Student: The target is a bacterial calcium-binding protein: MSSEIEDRISMEIIVDCYEPEEVAMGWYYYLESKLNFPFIAASTVGKSELTIIGLADEEDCLSHMYVLVDLNGDDEFLFPLENIAPINATAEESQAIADWKYWVFKLGGL
The starting design is an antibody Fv: VH: QITLKESGPTLVKPTQTLTLTCSFSGFSGSVEGMSVGWIRQPPGKALEWLALISMLSNEYHTTSLKTRLTISKDTSKNQVVLTMTNMDPVDTATYYCARLLHSAPSGDVMFGIWGQGTTVTVSS VL: ELVLTQPPSVSAAPGQKVTISCSGSSSNFGDYYISWYQQLPGTAPKLLIYDNNKRFSGIPDRFSGSKSGTSATLGITGLQTGDEADYYCGTLDKSLKTYVFGGGTELTVL

Predicted starting complex, target first:
């Protein structure tokens, strides 16, 4: 399990990255390619349901991956990707989020 | 599996500009997101890293040759191009292109996939 | 600027063990992760070891790597005549963002 995720991170997600900003962009492009927006997720740090409308802009993700959470249709805020659990995710979406959580919690993040 | 191949002239006169290309096969994507380095080896001598173009197309060059080296991506031909100006007989070497790998979690990089190399002789 | 130093040559008989050292010019060499490359006569280099001690795909387990705070070591056991090659250590100089190879070590199997 963990060696498969580490292999995917090294050989697929960050394989071509030279500088820290490129490591962040490797993650951004990988997540962007795997996640379908919008979706509903549970917060793992609270009890609330969140409407996830996208990844944050690239310039906001240079040091961490954030999602955009819809706030009553009028506004939005950044929320850490590792702190959500999608409610009805595909296998591909679930794996992509699990890969990011592994990176943050097991490998120390960006 | 991806294969890299260098191409360019085998003989260059002193002061001329060398242009080398790195081509890719066994690969259906674009070089746009690919990181590729160039390494040379004079006959009987050690490997010398020259330059790298990264995923975001940032250029990095060995300090001693920075003013002579340019590295770029030609997306129309799906190639990486190295240009080295003002060639001298001491630049006679085998030139390799190689694809970068990144090691998680160490954050180090290495060259995991190499071309076969192309030998360039600089002589009048 | 980081300089990696290797012995110019080493030799051993078939079936024996050999080690090749790589030491760095920087006082913070202990923070570096070292890769090892093999170059057989007339061929391109190939990656053997990365991350100090991890074997690249397809590399037999008689090749090993280790690192102490002042020195990295490539170990080769069960020497074969086909192991006769030049061996290079390498790493990224993070301060200059330039890649560095050692001077190379010629292994002779007699």
């Amino acid at each position: 399990m963990s060696s498969e995720i580490e292999d995917r991170i090294s050989m697929e997600i960050i394989v071509d990255c030279y500088e820290p900003e490129e490591v962040a962009m490797g993650w951004y492009y990988y997540l962007e390619s795997k996640l379908n927006f919008p979706f509903i997720a549970a917060s793992t740090v609270g009890k609330s349901e969140l409407t996830i409308i996208g990844l944050a802009d690239e310039e906001d993700c240079l040091s961490h991956m954030y999602v955009l959470v819809d706030l009553n249709g009028d506004d939005e805020f950044l929320f850490p990707l590792e702190n959500i659990a999608p409610i009805n995710a595909t296998a591909e979406e679930s794996q992509a989020i699990a890969d990011w959580k592994y990176w943050v919690f097991k490998l120390g993040g960006l | 599996q991806i294969t890299l191949k260098e191409s360019g002239p085998t003989l260059v006169k002193p002061t001329q500009t060398l242009t080398l290309t790195c081509s890719f096969s066994g690969f259906s994507g674009s070089v746009e997101g690919m990181s590729v380095g160039w390494i040379r080896q004079p006959p009987g001598k050690a490997l010398e890293w020259l330059a790298l173009i990264s995923m975001l197309s940032n250029e990095y060059h060995t300090t001693s040759l920075k003013t002579r080296l340019t590295i770029s991506k030609d997306t129309s031909k799906n190639q990486v191009v190295l240009t080295m100006t003002n060639m001298d007989p001491v630049d006679t070497a085998t030139y390799y292109c190689a694809r970068l790998l990144h090691s998680a979690p160490s954050g180090d990089v290495m060259f995991g996939i190499w071309g076969q190399g192309t030998t360039v002789t600089v002589s009048s | 600027e980081l300089v990696l130093t290797q012995p110019p040559s080493v030799s051993a008989a078939p079936g024996q063990k050999v080690t090749i050292s790589c030491s760095g010019s920087s006082s913070n060499f202990g923070d570096y992760y070292i890769s090892w490359y093999q170059q057989l006569p007339g061929t391109a280099p190939k990656l053997l070891i990365y991350d100090n001690n991890k074997r690249f795909s397809g590399i037999p387990d008689r090749f090993s790597g280790s690192k102490s705070g002042t020195s990295a070591t490539l170990g080769i056991t069960g020497l074969q005549t086909g192991d006769e090659a030049d061996y290079y250590c390498g790493t990224l100089d993070k301060s200059l963002k330039t890649y560095v190879f050692g001077g190379g070590t010629e292994l002779t199997v007699l």
How does it sit on the target?

Tutor: Every structure and change in binding here is predicted, not measured. H: and L: mark the antibody's heavy and light chains, each numbered sequentially, and unprefixed residues are the target's.

The antibody gathers around a target loop running from Ile14 to Glu19. H:Arg99 forms a salt bridge with Asp16, and L:Lys97 forms one with Glu19. Tyr18 lies among H:Leu52, H:Tyr60, H:Leu100, H:Val109 and L:Leu92. CDR-H2 and CDR-H3 also reach the helices flanking that loop. This design is our first reference, the running best against which each candidate is judged.

Student: Is the interaction likely to be reinforced by proline in place of H:His102?

Tutor: No, likely undermined. This CDR-H3 histidine rests against Ile14 and Val15, shares a backbone hydrogen bond with Val15, and bonds to the backbone of Cys17. The proline candidate has no reliable pose, so I can only infer that the histidine's fit to the loop is missed. Proline also restricts the backbone and lacks an amide hydrogen.

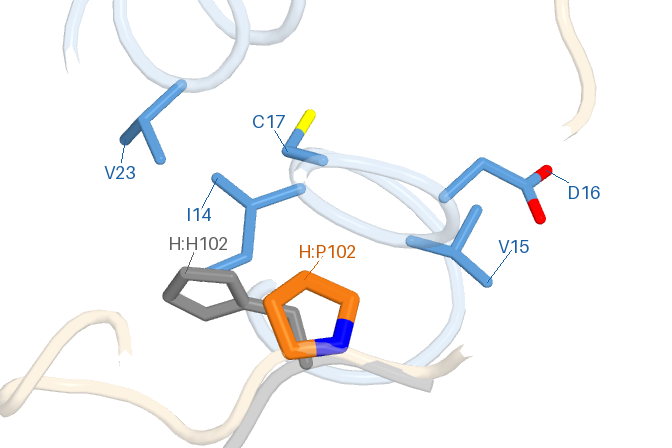
Proline (orange) in place of H:His102 (gray), with the target's Ile14, Val15, Asp16, Cys17 and Val23 in blue. Each close-up shows one of several predicted models, with close polar atoms joined by dashes; some don't hold up in repeat predictions, and the text doesn't count them.

Student: Is glutamate in place of H:His102 a gain or a loss for binding, in your view?

Tutor: Seemingly a large loss, as modelled. Again the pose is too uncertain to read contacts from. Both mutations remove the ring that lies against Ile14 and Val15, and glutamate may do further harm by bringing negative charge to an already acidic loop.

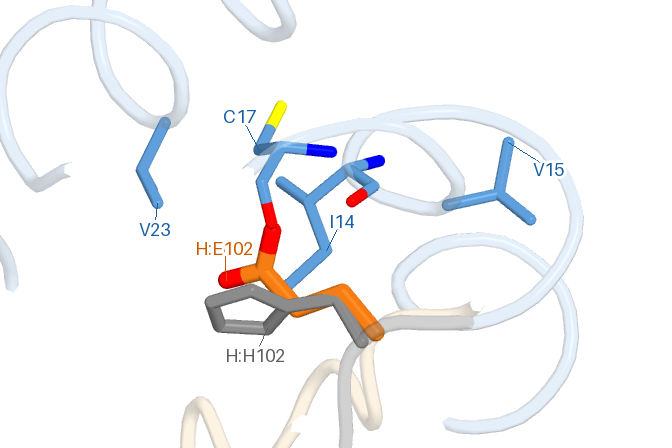
Glutamate in place of H:His102, overlaid on the reference pose beside the target's Ile14, Val15, Cys17 and Val23.

Student: Pick the word for binding with histidine in place of H:Met55: stronger or weaker?

Tutor: Weaker, by prediction. This CDR-H2 methionine nestles between loop residues Asp16 and Cys17 and helix residues Glu22, Met25, Gly26 and Tyr29. No dependable structure emerges with histidine, but a rigid, polar ring plausibly fits that recess less well than a flexible, nonpolar chain.

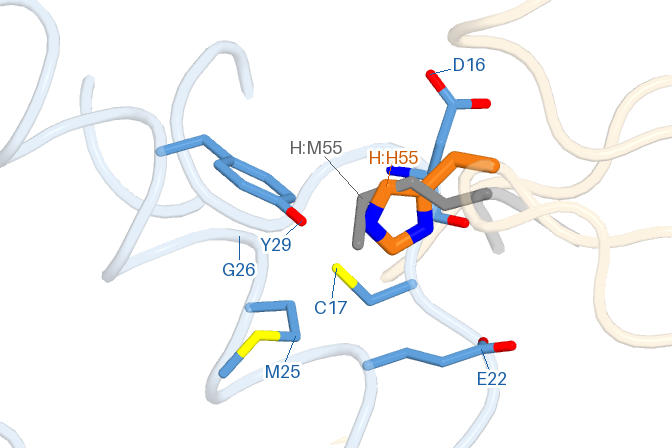
Histidine in place of H:Met55, among the target's Asp16, Cys17, Glu22, Met25, Gly26 and Tyr29.

Student: Is valine in place of H:Pro105 likely to reinforce the interaction?

Tutor: Yes, likely by a large margin. In CDR-H3, proline touches Leu107, whereas valine lies against Glu6. Elsewhere, L:Phe56 meets Met11 and the H:Met55 backbone gains a hydrogen bond to Glu22, although H:His102 loses its backbone bond with Val15. Removing proline's constraint may let the antibody settle better against the helices. This candidate becomes the reference.

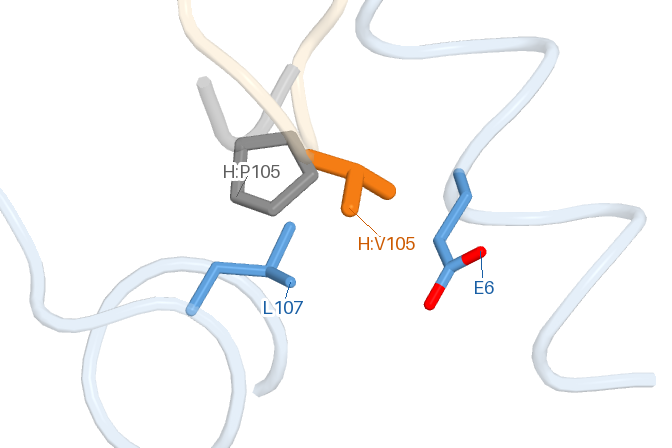
Valine in place of H:Pro105, with the target's Glu6 and Leu107.

Student: Would you call arginine in place of H:Gly33 a gain or a loss?

Tutor: Seemingly a gain in predicted binding. Glycine in CDR-H1 only grazes Asp16, while arginine reaches Tyr29 and lies against it. That added packing probably outweighs a contact lost between H:Ala104 and the target's Trp103. The mutation joins H:Val105 in the reference.

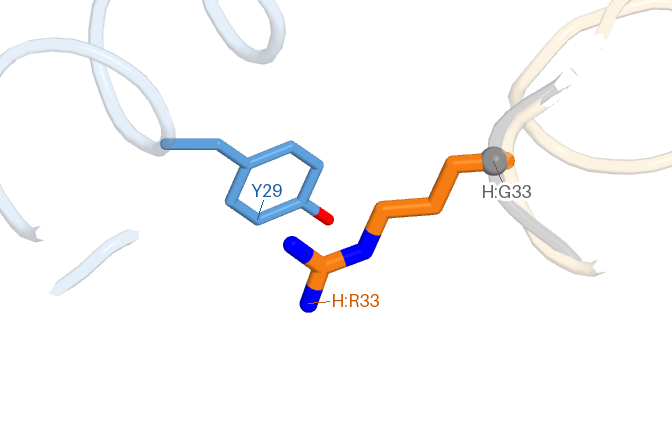
Arginine in place of H:Gly33, with the target's Tyr29.

Student: Stronger or weaker with glycine in place of H:Arg99?

Tutor: Much weaker, the prediction says. This CDR-H3 arginine contacts Val15 and pairs its positive charge with Asp16. The candidate cannot be placed with confidence, but glycine has no side chain for either job, which probably explains the drop.

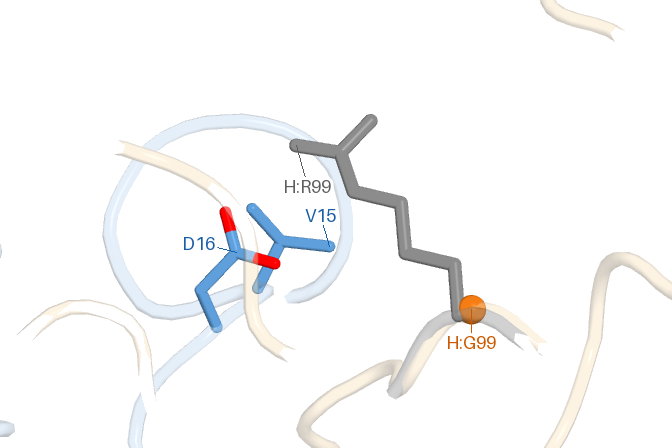
Glycine in place of H:Arg99, overlaid on the reference pose beside the target's Val15 and Asp16.

Student: Would threonine in place of H:Arg99 reinforce the interaction?

Tutor: No, it is expected to undermine it. Threonine keeps no lasting contact with the target, so the salt bridge goes, and neighbouring H:Leu100 loses its packing against Asp16 and Tyr18. New hydrogen bonds from H:Ser35 to Asp16 and H:Asn58 to Glu22 apparently cannot compensate. Both replacements suggest that arginine's reach and charge matter.

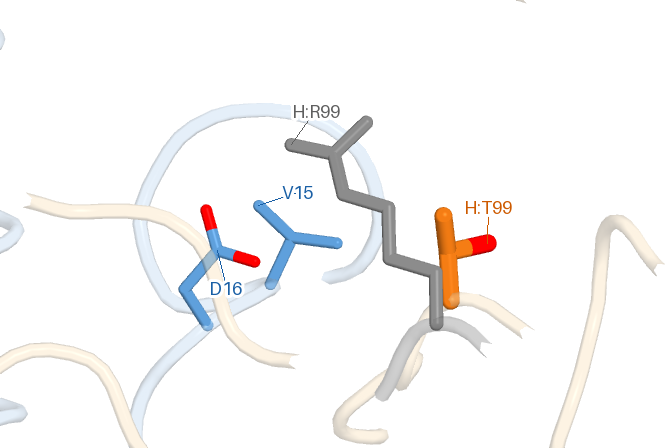
Threonine in place of H:Arg99, with the target's Val15 and Asp16.

Student: Is valine in place of H:Leu52 a gain or a loss?

Tutor: Seemingly neither; the prediction is a wash. Either side chain gives Tyr18 a nonpolar surface in CDR-H2. H:Ser35 gains a hydrogen bond to Asp16 and H:Ala104 touches Trp103, while H:Val105 leaves Glu6. The smaller residue appears tolerated, but the reference keeps leucine.

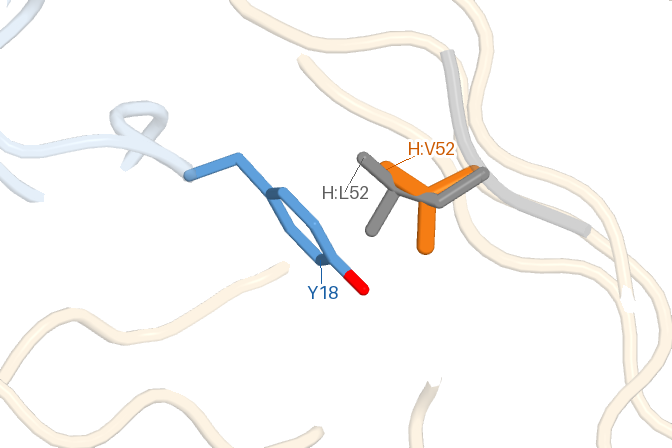
Valine in place of H:Leu52, with the target's Tyr18.

Student: Which word fits asparagine in place of H:Leu52: stronger or weaker?

Tutor: Weaker, with a large predicted drop. Asparagine still touches Tyr18 and even hydrogen-bonds to it. Other contacts appear too, but H:Tyr60 loses its packing against Glu19, H:Leu100 leaves Asp16, and the H:His102 backbone loses a bond to Ser10. Since leucine and valine both serve, I infer that this spot prefers a nonpolar group. Burying an amide can cost more than its hydrogen bond repays.

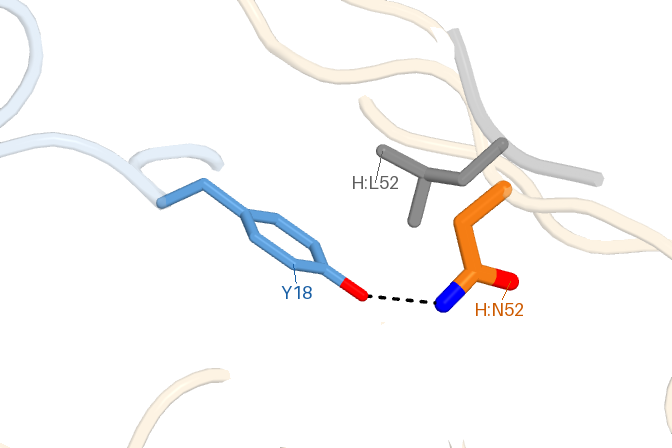
Asparagine in place of H:Leu52, with the target's Tyr18.

Student: Is the interaction likely to be reinforced by arginine in place of H:Tyr60?

Tutor: No, likely undermined, and severely. This CDR-H2 tyrosine lies against Tyr18 and Glu19 and hydrogen-bonds to the latter. Arginine keeps the Tyr18 contact and forms a salt bridge with Glu19. Yet despite some gains elsewhere, CDR-H3 loses packing against Met11, Val15 and Asp16. A matching charge seems a poor substitute for the ring's shape.

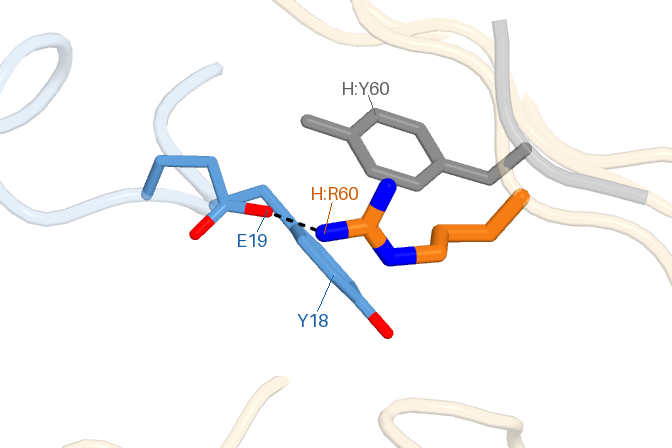
Arginine in place of H:Tyr60, with the target's Tyr18 and Glu19.

Student: And glutamine in place of H:Tyr60, gain or loss?

Tutor: A large computed loss. Glutamine touches Tyr18 but no longer holds Glu19, and CDR-H3 again gives up contacts, here with Ser10, Val15 and Asp16. Together, these candidates suggest that tyrosine's rigid ring and hydroxyl position the target loop in a way flexible polar chains do not.

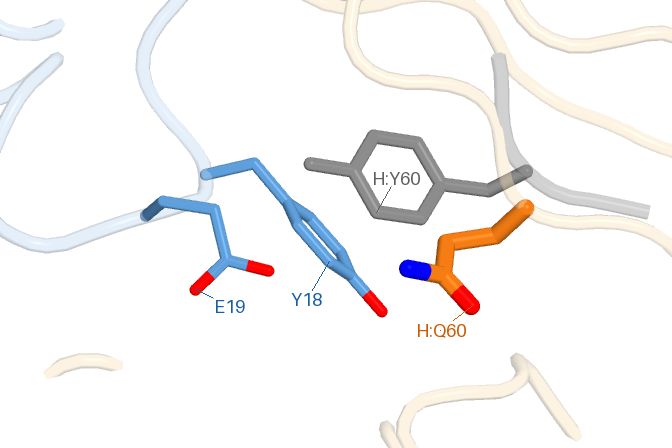
Glutamine in place of H:Tyr60, with the target's Tyr18 and Glu19.

Student: Is binding stronger or weaker with threonine in place of H:Ser57?

Tutor: Neither; it is predicted to be about equal. Neither residue engages the target consistently from this CDR-H2 position, so the extra methyl group presumably has little to affect. Serine stays.

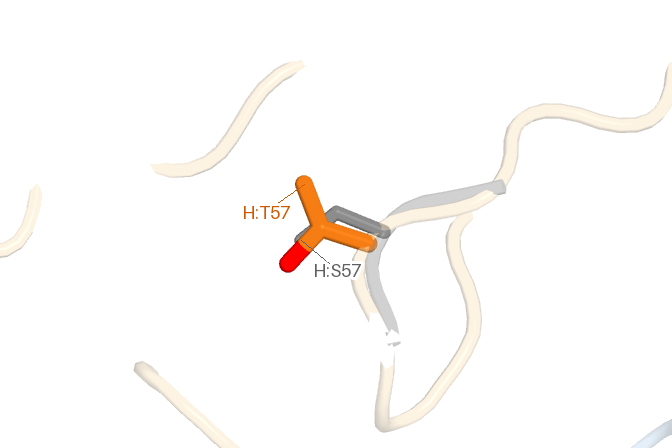
Threonine in place of H:Ser57, with no target residue near enough to show.

Student: Is tryptophan in place of H:Arg33 likely to reinforce the interaction?

Tutor: No, it is expected to undermine it greatly. Tryptophan contacts Tyr29 as arginine does, but H:Met55 loses its own contact with Tyr29, while H:Leu56 picks up Glu21. The bulky ring may disturb the methionine's seat, and giving up a positive charge near an acidic target may add to the cost.

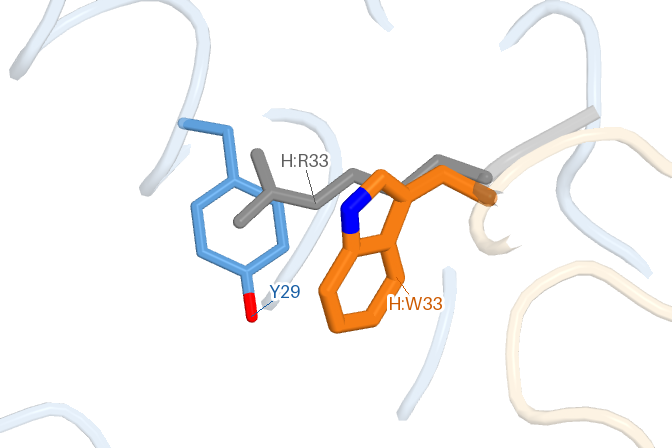
Tryptophan in place of H:Arg33, with the target's Tyr29.

Student: In your view, is glutamate in place of L:Leu92 a gain or a loss?

Tutor: Seemingly a gain, as modelled. Leucine in CDR-L3 simply rests against Tyr18; glutamate keeps that contact and adds a hydrogen bond. L:Lys97 trades its backbone bond to Tyr18 for packing against it, while H:Met55 leaves Gly26 and H:His102 leaves Val15. A carboxylate is a good partner for a tyrosine hydroxyl, which may explain the benefit. This mutation is carried into the reference.

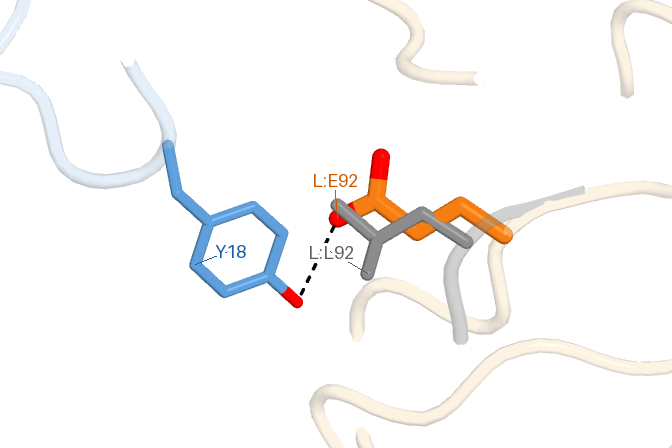
Glutamate in place of L:Leu92, with the target's Tyr18.

Student: Pick the word for lysine in place of H:Ser57: stronger or weaker?

Tutor: Weaker, by prediction. Serine just brushes Glu22 in this reference, and lysine finds no stable partner. H:Met34 gains a contact with Asp16, but Asp16 loses its backbone bond with H:Met55 and its packing with H:Leu100. The contacts do not show why lysine causes those shifts. The reference is unchanged.

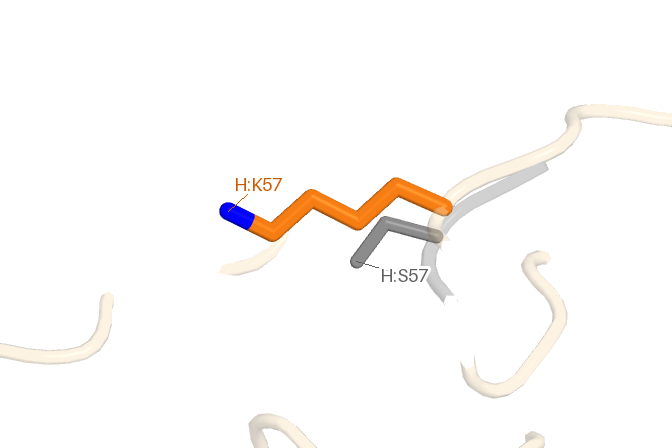
Lysine in place of H:Ser57, with no target residue near enough to show.

Student: Which design comes out best overall?

Tutor: The one combining H:Val105, H:Arg33 and L:Glu92. Its modelled interface is confident, and its predicted binding is far better than the starting design's.
Its sequence is: VH: QITLKESGPTLVKPTQTLTLTCSFSGFSGSVERMSVGWIRQPPGKALEWLALISMLSNEYHTTSLKTRLTISKDTSKNQVVLTMTNMDPVDTATYYCARLLHSAVSGDVMFGIWGQGTTVTVSS VL: ELVLTQPPSVSAAPGQKVTISCSGSSSNFGDYYISWYQQLPGTAPKLLIYDNNKRFSGIPDRFSGSKSGTSATLGITGLQTGDEADYYCGTEDKSLKTYVFGGGTELTVL

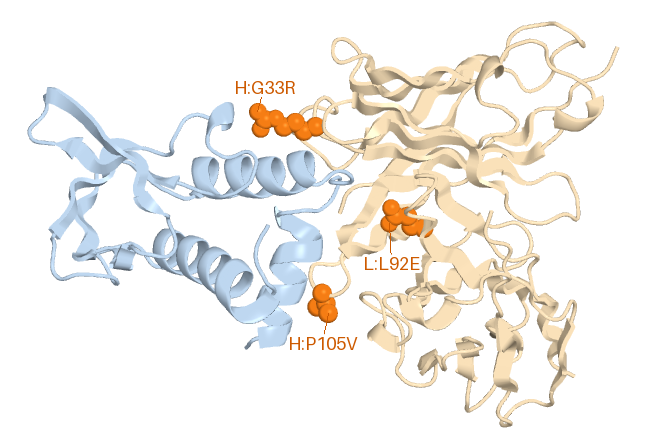
The final complex, with the target pale blue, the antibody pale orange, and side chains that differ from the start as orange spheres.

Student: What does this target want from a binder?

Tutor: The predictions favor a close hold on the loop from Ile14 to Glu19: histidine at H:102 along its backbone, arginine at H:99 paired with Asp16, and tyrosine at H:60 across Tyr18 and Glu19. Around Tyr18 they favor nonpolar leucine or valine at H:52 and a hydrogen-bonding glutamate at L:92. Against the helices, they favor flexible methionine at H:55, arginine at H:33 beside Tyr29, and valine rather than proline at H:105.

They argue against proline or glutamate at H:102, histidine at H:55, a short side chain at H:99, asparagine at H:52, flexible polar replacements at H:60, and tryptophan at H:33. Although the site is acidic, positive charge alone is not enough, as arginine at H:60 and lysine at H:57 illustrate. A new charge or hydrogen bond appears to help only where the side chain also fits.